# Side-chain swaps in a minibinder against a Capnocytophaga GIN domain protein

The target was a putative auto-transporter adhesin head GIN domain-containing protein from Capnocytophaga sp. oral taxon 338. The sequence used may represent one domain of it.

Target sequence: MPVDQNFNKLTMSGSGDVDSSKELVLNDLTCHMSGSGDLDLSLRAKSLNISMEGSGDIELKGNVDILKADIVGSGDLEAKKLKANKATLSVSGSGDMDVFVSQELSATISGSGDVTISGNPQKRDTKIRGSGDVKFL

The site lay among the strands and loops near the start of this sequence, and the binder was a 63-residue miniprotein.

Starting binder: GPPPPFEIEVKFADTPDGVPKFEIKNVPDDLSESTRENILIVYEAFLEARKKALEAAAKAKKN

The two are predicted to dock like this:
């Protein structure tokens, strides 16, 4: 049993702009962001869970096995440079997501937000309620 | 209940002195070098963000 565990939760609130310059290497990370700030992370992990509320933006780069991302409000998630094998995405409101997924995608949109998917995942499950759209490149 | 997470919290609002705060919660007793490196990466990003936030606040007061 490794005695060294990394932090597994990052919470950011308010309107600051945080940009990591180096790659984080973790097993699992849950990240909560609220307010109108921006967050730019580079990381390598097994599991990444993003929860964003408000109007801020998140940019992600690196590699994960599993991405779960939920945005509520008008903020955007830019993650085309984050190579994910599987992703579960949820957009409530008007925010957009741009995500790379190589194997399995599940996406739900409630409202007017758009989800753009690269990586040509072979399993695709999408549900749209409202005027938003899911586009596969 | 479940143990509280080993967490980094970054606040740019609702701080006692109006200054952005960085807090680490529930730190294990023994940390590897790789964990220390990850914490430092986030802390350095926070310091730059705090610097920018304080500079923006200073400009807003002049105008």
């Amino acid at each position: 049993m490794p005695v060294d565990q990394n932090f597994n939760k990052l919470t950011m609130s308010g309107s600051g702009d945080v940009d990591s310059s180096k790659e984080l290497v973790l097993n699992d990370l849950t990240c909560h962001m609220s307010g109108s700030g921006d967050l730019d992370l580079s990381l390598r992990a097994k599991s990444l869970n993003i929860s964003m509320e408000g109007s801020g933006d998140i940019e992600l780069k690196g590699n994960v096995d599993i991405l779960k991302a939920d945005i509520v409000g008008s903020g955007d998630l830019e993650a085309k440079k984050l190579k994910a094998n599987k992703a579960t995405l949820s957009v409530s409101g008007s925010g957009d997501m741009d995500v790379f997924v190589s194997q399995e995608l599940s996406a739900t949109i409630s409202g007017s937000g758009d989800v753009t998917i690269s990586g040509n995942p072979q399993k695709r499950d999408t549900k749209i309620r409202g005027s938003g759209d899911v586009k596969f490149l | 209940g479940p143990p509280p997470p080993f967490e980094i919290e970054v606040k740019f609002a609702d701080t006692p002195d109006g200054v952005p705060k960085f807090e680490i919660k529930n730190v294990p007793d023994d940390l590897s070098e790789s964990t220390r490196e990850n914490i430092l990466i986030v802390y350095e990003a926070f310091l730059e963000a705090r610097k920018k936030a304080l500079e923006a606040a200073a400009k807003a007061k002049k105008n």

A binder strand paired with target residues K9 to S13 through backbone hydrogen bonds, while a binder helix lay against target N6, F7, V18, K22 and L24. All structures and outcomes here were computed predictions, untested by experiment. Each round applied several swaps to the baseline, meaning the best design so far.

## Round 1: E7Y, I8T, L31W, N38H

Binder E7 hydrogen-bonded to target T11, I8 rested on target F7 and L10, and L31 grazed target D4. Binder N38 hydrogen-bonded to target N6 and the V25 backbone. Introduced together, the swaps were a large setback for predicted binding. No reliable pose emerged, perhaps because threonine offered less nonpolar surface and histidine could not reproduce the asparagine's bonds.

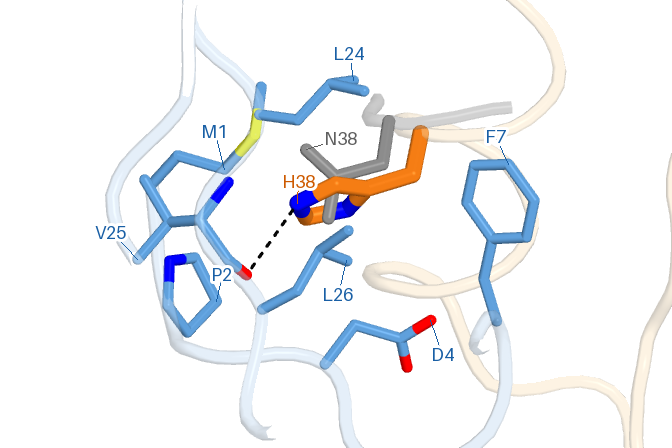
N38H near target F7, L24, V25 and L26, with the old side chain gray, the new one orange and target residues blue. Here and below, any dashes link polar atoms that lie close in one sampled model; the text counts only contacts that most of the models share.

## Round 2: E9Q, F12W, T35D, I41T

Binder F12 lay over target G14, G16 and V18, while E9 brushed target T11. Binder T35 met target N6, and I41 met target K22 and L24. Owing to these swaps, the modelled complex weakened sharply, and its geometry became uncertain. Tryptophan may have fitted poorly over the glycines, although the polar helix swaps could equally have been responsible.

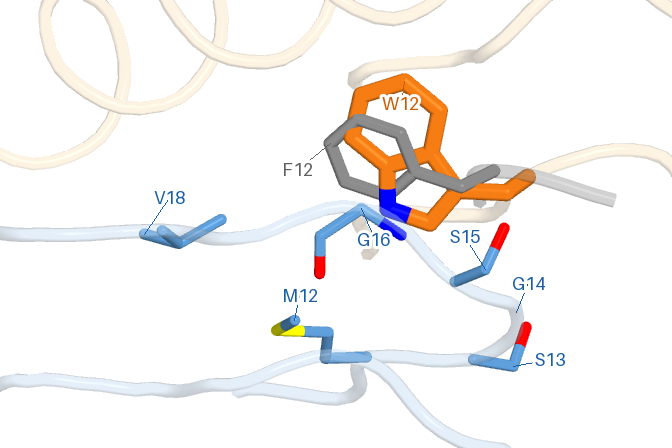
F12W beside target M12, G14, G16 and V18.

## Round 3: V10N, K11Y

Binder V10 made backbone hydrogen bonds with target T11 and S13, and K11 only skimmed target S13. The predicted interface after these swaps was far less stable. The asparagine kept the backbone bonds and touched target M12, while the tyrosine stayed peripheral. Binder E7 gained a salt bridge to target K9, but binder F6, E7 and S32 lost hydrogen bonds. A polar amide probably suited the nonpolar surroundings poorly.

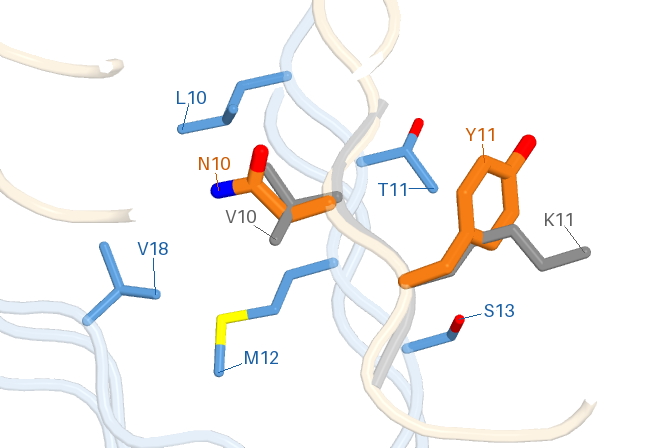
V10N and K11Y opposite target L10 to S13 and V18.

## Round 4: F6Y, E7G, D30N, A45I

Binder F6 covered target Q5, N6 and F7, and E7 contacted target K9 and T11. Binder D30 and A45 made only glancing contacts. This variant was predicted to be strongly affinity-lowering. The binder shifted, with I8 losing its backbone bond to target T11 and gaining one to target N8. The new asparagine reached target P2 and V3, and the isoleucine reached target S20. Flexible glycine may have loosened the strand pairing.

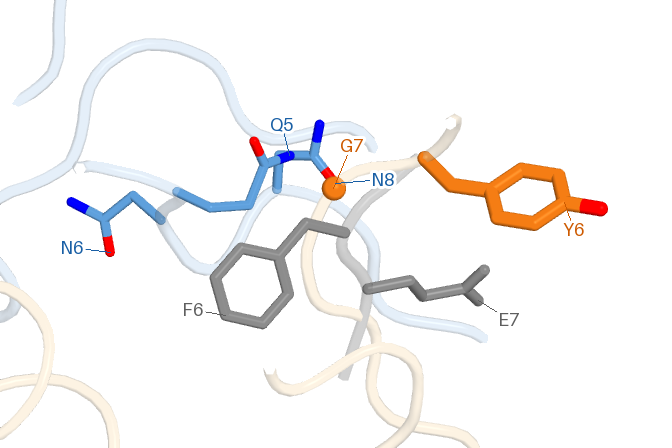
F6Y and E7G near target Q5, N6 and N8, with the old binder laid onto the new pose.

## Round 5: F12L, L31S, I41R, A45L

Binder F12 covered the target's glycine-rich loop, and I41 leaned on target K22 and L24. Binder L31 and A45 scarcely reached the target. Predicted engagement by this variant waned severely, leaving no dependable pose. Plausible causes included losing the aromatic ring and placing a positive arginine beside target K22.

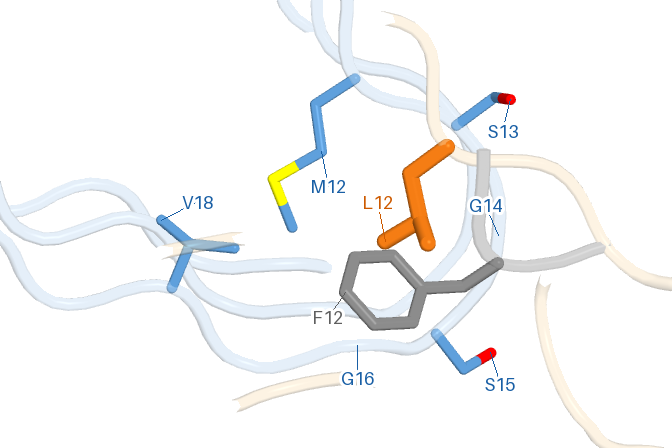
F12L near target M12, G14, G16 and V18, with the variant laid onto the baseline pose.

## Round 6: F6S, S32K, T35Y, A45V

Binder F6 lay along target Q5 to F7, S32 hydrogen-bonded to target D4, T35 touched target N6, and A45 grazed target V18 to S20. With these swaps, the computed association seemed to deteriorate greatly. The binder could not be placed with confidence, possibly because a ring was removed and bulk added along the same target loop.

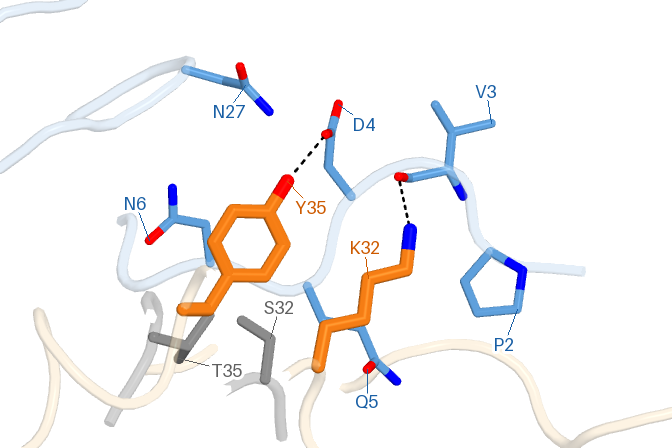
T35Y and S32K near target D4, Q5, N6 and N27.

## Round 7: V10L, A13P

Binder V10 held target T11 and S13 through its backbone, and A13 brushed target S13 and G14. Introduced into this binder, the pair was an improvement for predicted binding, and both swaps entered the baseline. The leucine kept the backbone bonds and reached target L10, M12 and V18, while the proline made no lasting contact. Binder F12 also gained target M12, and binder V42 gained target F7. The longer leucine probably filled a hydrophobic patch, though proline may have helped by stiffening its loop.

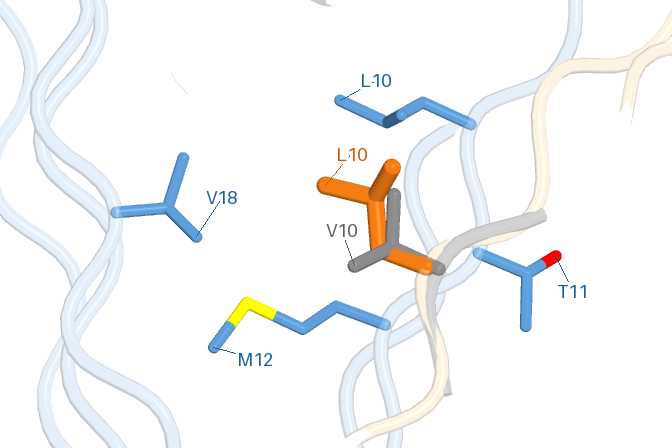
V10L beside target L10, T11, M12 and V18.

## Round 8: E7A, I8M, I41V, A49F

Binder E7 bonded to target T11, I8 touched target F7 and L10, I41 spanned target S20, K22 and L24, and A49 met target V18. Owing to these swaps, the predicted complex weakened greatly. The alanine lost the hydrogen bond, the methionine lost target L10, and the phenylalanine lay on target G16 and D17 instead of V18. The valine kept its partners, so the other swaps seemed likelier causes.

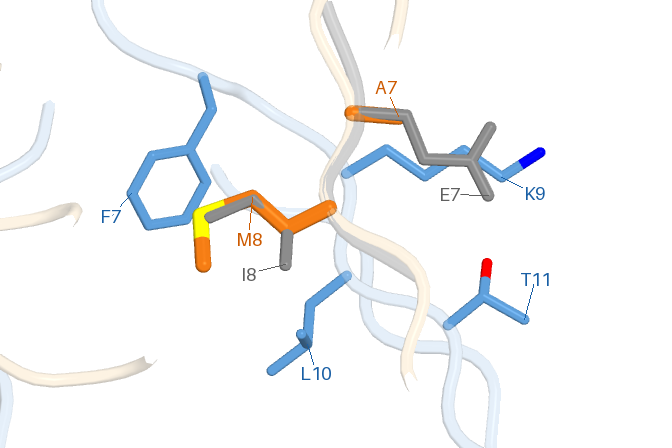
I8M and E7A opposite target F7, K9, L10 and T11.

## Round 9: E9R, S34Q

Binder E9 rested on target T11, and S34 lightly touched target N6 and V25. The modelled interface after these swaps was plausibly as stable as before, and the baseline was retained. The glutamine settled against target V25 and binder F6 gained a hydrogen bond to target N8, but the arginine only grazed target T11. These small changes may have offset one another.

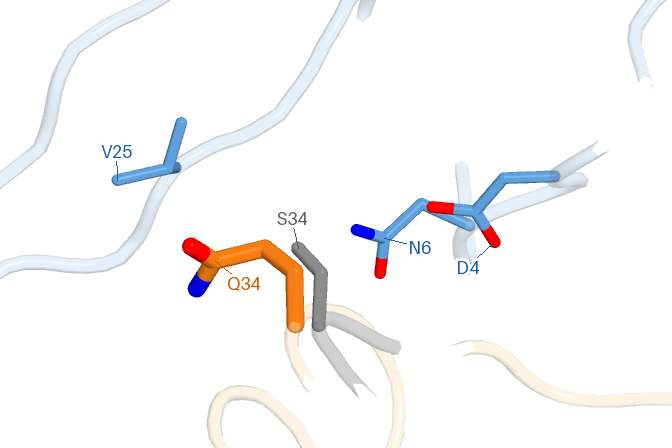
S34Q near target D4, N6 and V25.

## Round 10: E7Y, E9S, F12L, N38F

Binder E7 and E9 contacted target T11, F12 covered target M12, G14, G16 and V18, and N38 bridged target N6 and V25. Predicted engagement of the target fell steeply, and no trustworthy pose remained. Phenylalanine cannot make asparagine's side-chain hydrogen bonds, which probably compounded the changes along the strand.

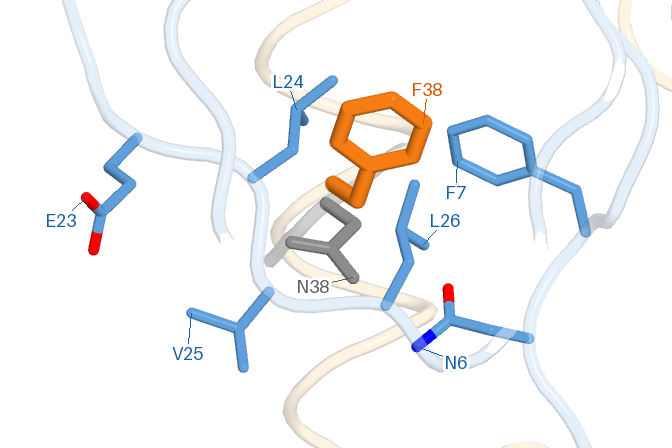
N38F near target N6, F7, L24 and V25, with the variant laid onto the baseline pose.

## Round 11: E9R, K11T, S34Q, T35A

Binder E9 touched target T11, while binder K11 and S34 made marginal contacts. Binder T35 hydrogen-bonded to target D4 and rested on target N6. Predicted engagement by this variant intensified, and all four swaps entered the baseline. The arginine lay on target T11, the glutamine on V25 and the alanine on N6, while binder N38 gained target L26. Since E9R and S34Q together had been neutral, the gain apparently required K11T, T35A or both. Threonine favors strands and alanine favors helices, so better support for the binder's fold was one possible reason.

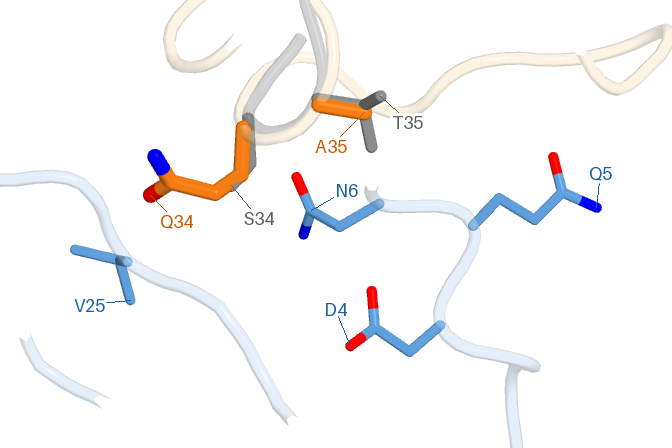
T35A and S34Q near target D4, Q5, N6 and V25.

## Round 12: L10I, Q34S, A35T, A45S

Binder L10 contacted target L10, M12 and V18. Binder Q34 met target V25, A35 met target N6, and A45 skimmed target V18 to S20. With these swaps, the modelled association seemed to deteriorate. The isoleucine packed only against target M12, and the serine at binder position 34 lost target V25. A new hydrogen bond from binder S45 to the target D19 backbone apparently did not compensate.

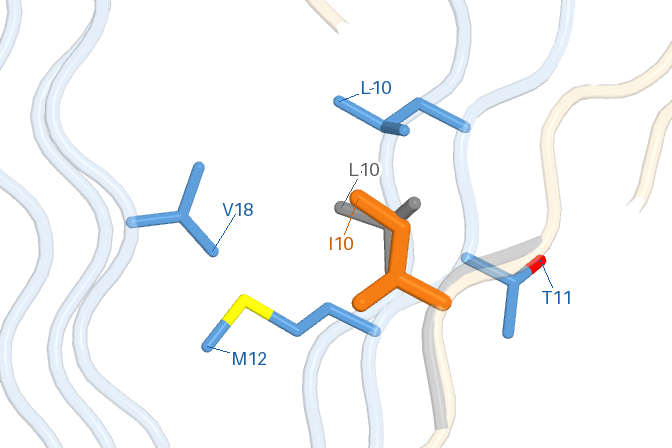
L10I opposite target L10, T11, M12 and V18.

## Round 13: L10E, E37P

Binder L10 occupied the hydrophobic patch, and E37 brushed target K22. Introduced together, these swaps were a major setback for predicted binding. The glutamate preserved the backbone pairing but lost the packing, although binder F46 now touched target L10 and V18. A charge beside nonpolar residues and a proline within a helix were both plausible penalties.

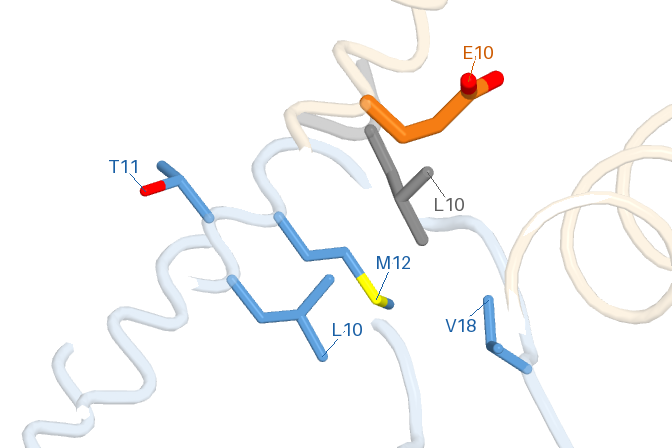
L10E near target L10, T11, M12 and V18.

## Round 14: L10F, F12E, A35T, N38Y

Binder L10 and F12 shared target M12 and V18, while binder A35 and N38 both contacted target N6. Owing to these swaps, the computed complex weakened drastically and had no well-defined arrangement. The new rings may have been too bulky, and glutamate was probably a poor substitute for a nonpolar ring.

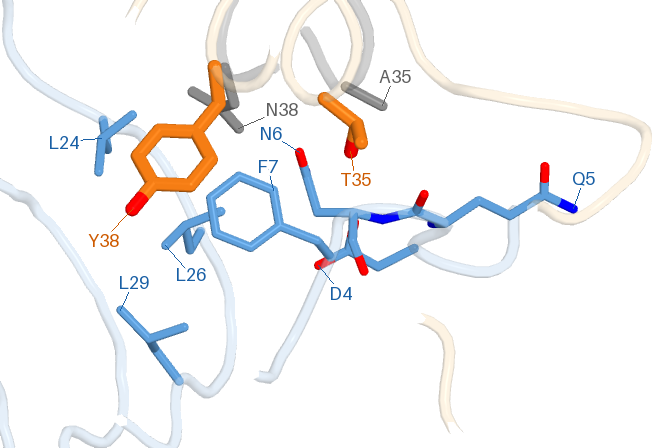
N38Y and A35T near target N6, F7, L24 and L26, with the variant laid onto the baseline pose.

## Round 15: E7P, E37K, I41A, A49L

Binder E7 contacted target K9 and T11, E37 grazed target K22, I41 lay on target K22 and L24, and A49 touched target V18. The predicted interface after these swaps was much less stable, with no credible pose to inspect. Proline may have distorted the pairing strand, while the resized helix residues may have spoiled the fit.

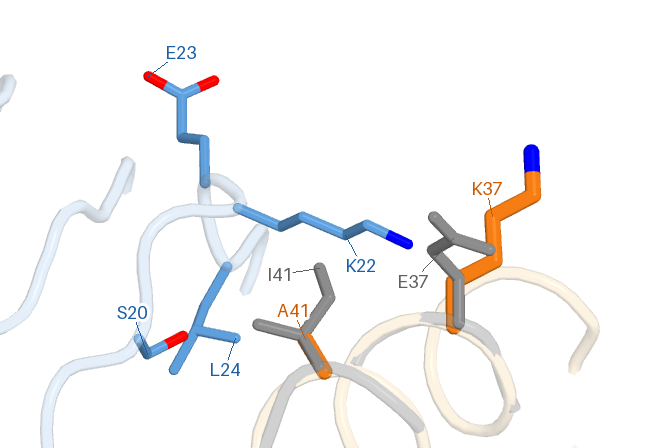
I41A and E37K beside target S20, K22, E23 and L24.

## Round 16: E7Y, N38I, I41Q, A49N

Binder E7 hydrogen-bonded to target T11, and N38 to target N6 and V25. Binder I41 and A49 supplied nonpolar contacts with target L24 and V18, respectively. This variant was predicted to lower affinity greatly, and its placement was unresolved. Exchanging polar and nonpolar character along the helix probably mismatched the target surface.

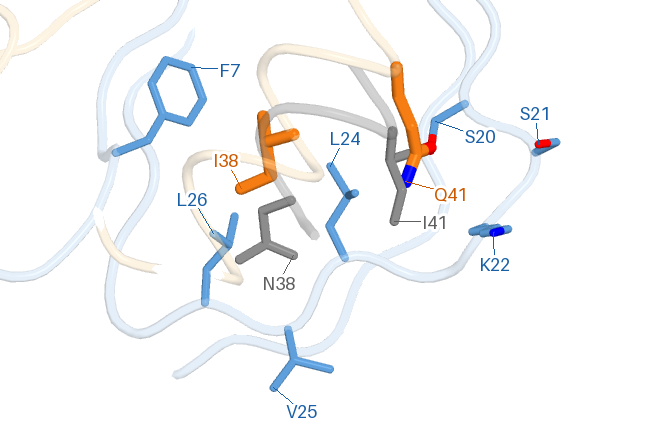
N38I and I41Q near target F7, K22, L24, V25 and L26.

## Round 17: I8L, R9E, L10I, A45Q

Binder I8 touched target F7 and L10, and R9 touched target T11. Binder L10 filled the hydrophobic patch, and A45 made little contact. Predicted engagement by this variant waned. The glutamine reached target D19 and S20, but neither the new leucine nor the new isoleucine packed against target L10, and the latter also lost target V18. Because these two residues are isomers, the lost contacts suggested that branching mattered as well as hydrophobicity.

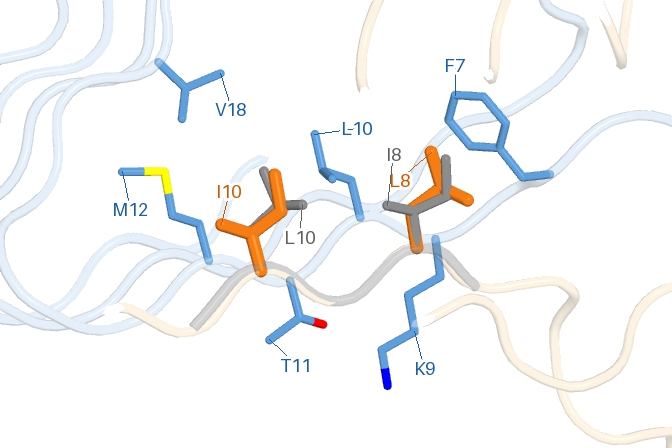
L10I and I8L opposite target F7, L10, M12 and V18.

## Round 18: D30E, L54R

Binder D30 brushed target Q5, and L54 had no persistent target contact. With these swaps, the predicted association seemed to hold, and the baseline stayed unchanged. Binder E30 made a backbone hydrogen bond with target Q5, while R54 remained clear of the target. The added bond was probably too peripheral to matter.

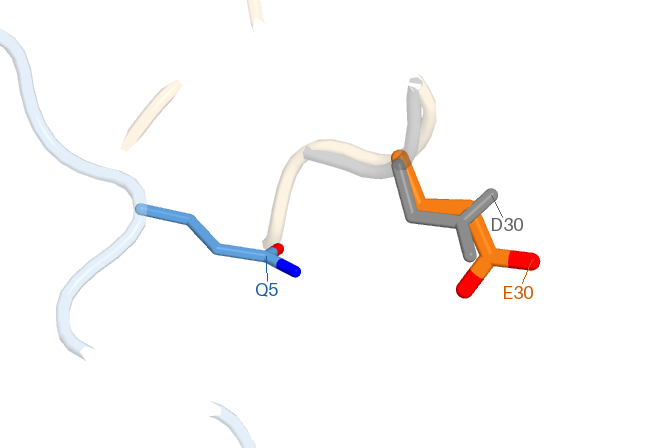
D30E beside target Q5.

## Round 19: D30E, A53L

Binder D30 lightly touched target Q5, and A53 lay outside the interface. Introduced into this binder, the pair was a neutral change for predicted binding and was not carried forward. The glutamate only grazed target Q5 and the leucine only grazed target S15, which probably explained the lack of effect.

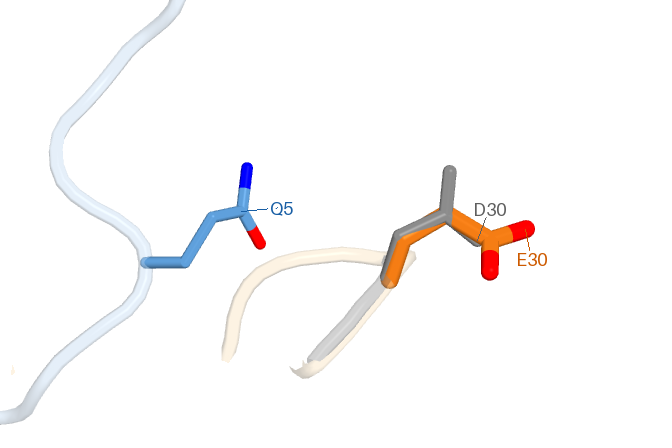
D30E near target Q5.

## The resulting design: E9R, V10L, K11T, A13P, S34Q, T35A

The best design was the round 11 variant, which also carried the swaps from round 7. It was predicted to bind better than the starting binder, with a confidently modelled interface.

Final binder: GPPPPFEIRLTFPDTPDGVPKFEIKNVPDDLSEQARENILIVYEAFLEARKKALEAAAKAKKN

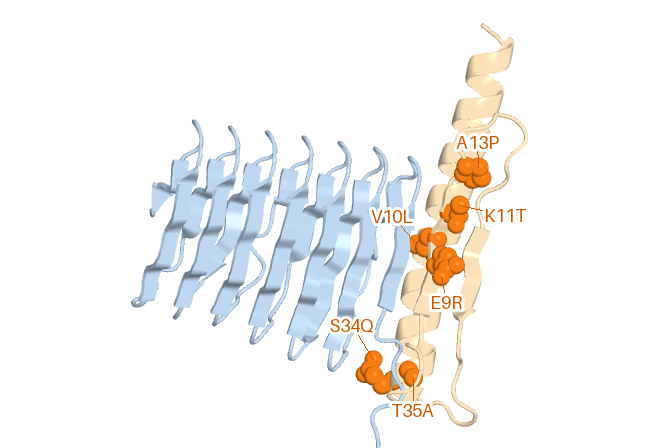
The whole final complex, with the target pale blue, the binder pale orange and side chains that differ from the start shown as orange spheres.

## What this target wanted from a binder

The predictions favored an intact backbone pairing between binder positions 6 to 12 and target N8 to S13. Along this stretch, the best design had F6 against the target's Q5 to F7 loop, E7 hydrogen-bonded to target T11, and I8 on target F7 and L10. Leucine at binder position 10 reached target L10, M12 and V18, and the flat ring of binder F12 covered the adjoining glycines.

On the binder helix, the favored arrangement had N38 bonding to target N6 and V25, nonpolar I41 and V42 on target L24, and Q34 on target V25. Small alanines sat at binder positions 35, 45 and 49. The swaps tried at binder positions 30, 53 and 54 made little predicted difference.

The predictions disfavored variants with polar residues or isoleucine at binder position 10, glycine or proline at position 7, proline within the helix, or replacements for binder F6, E7, I8, F12, N38 or I41. Because the swaps always came in groups, these single-position preferences remained inferences.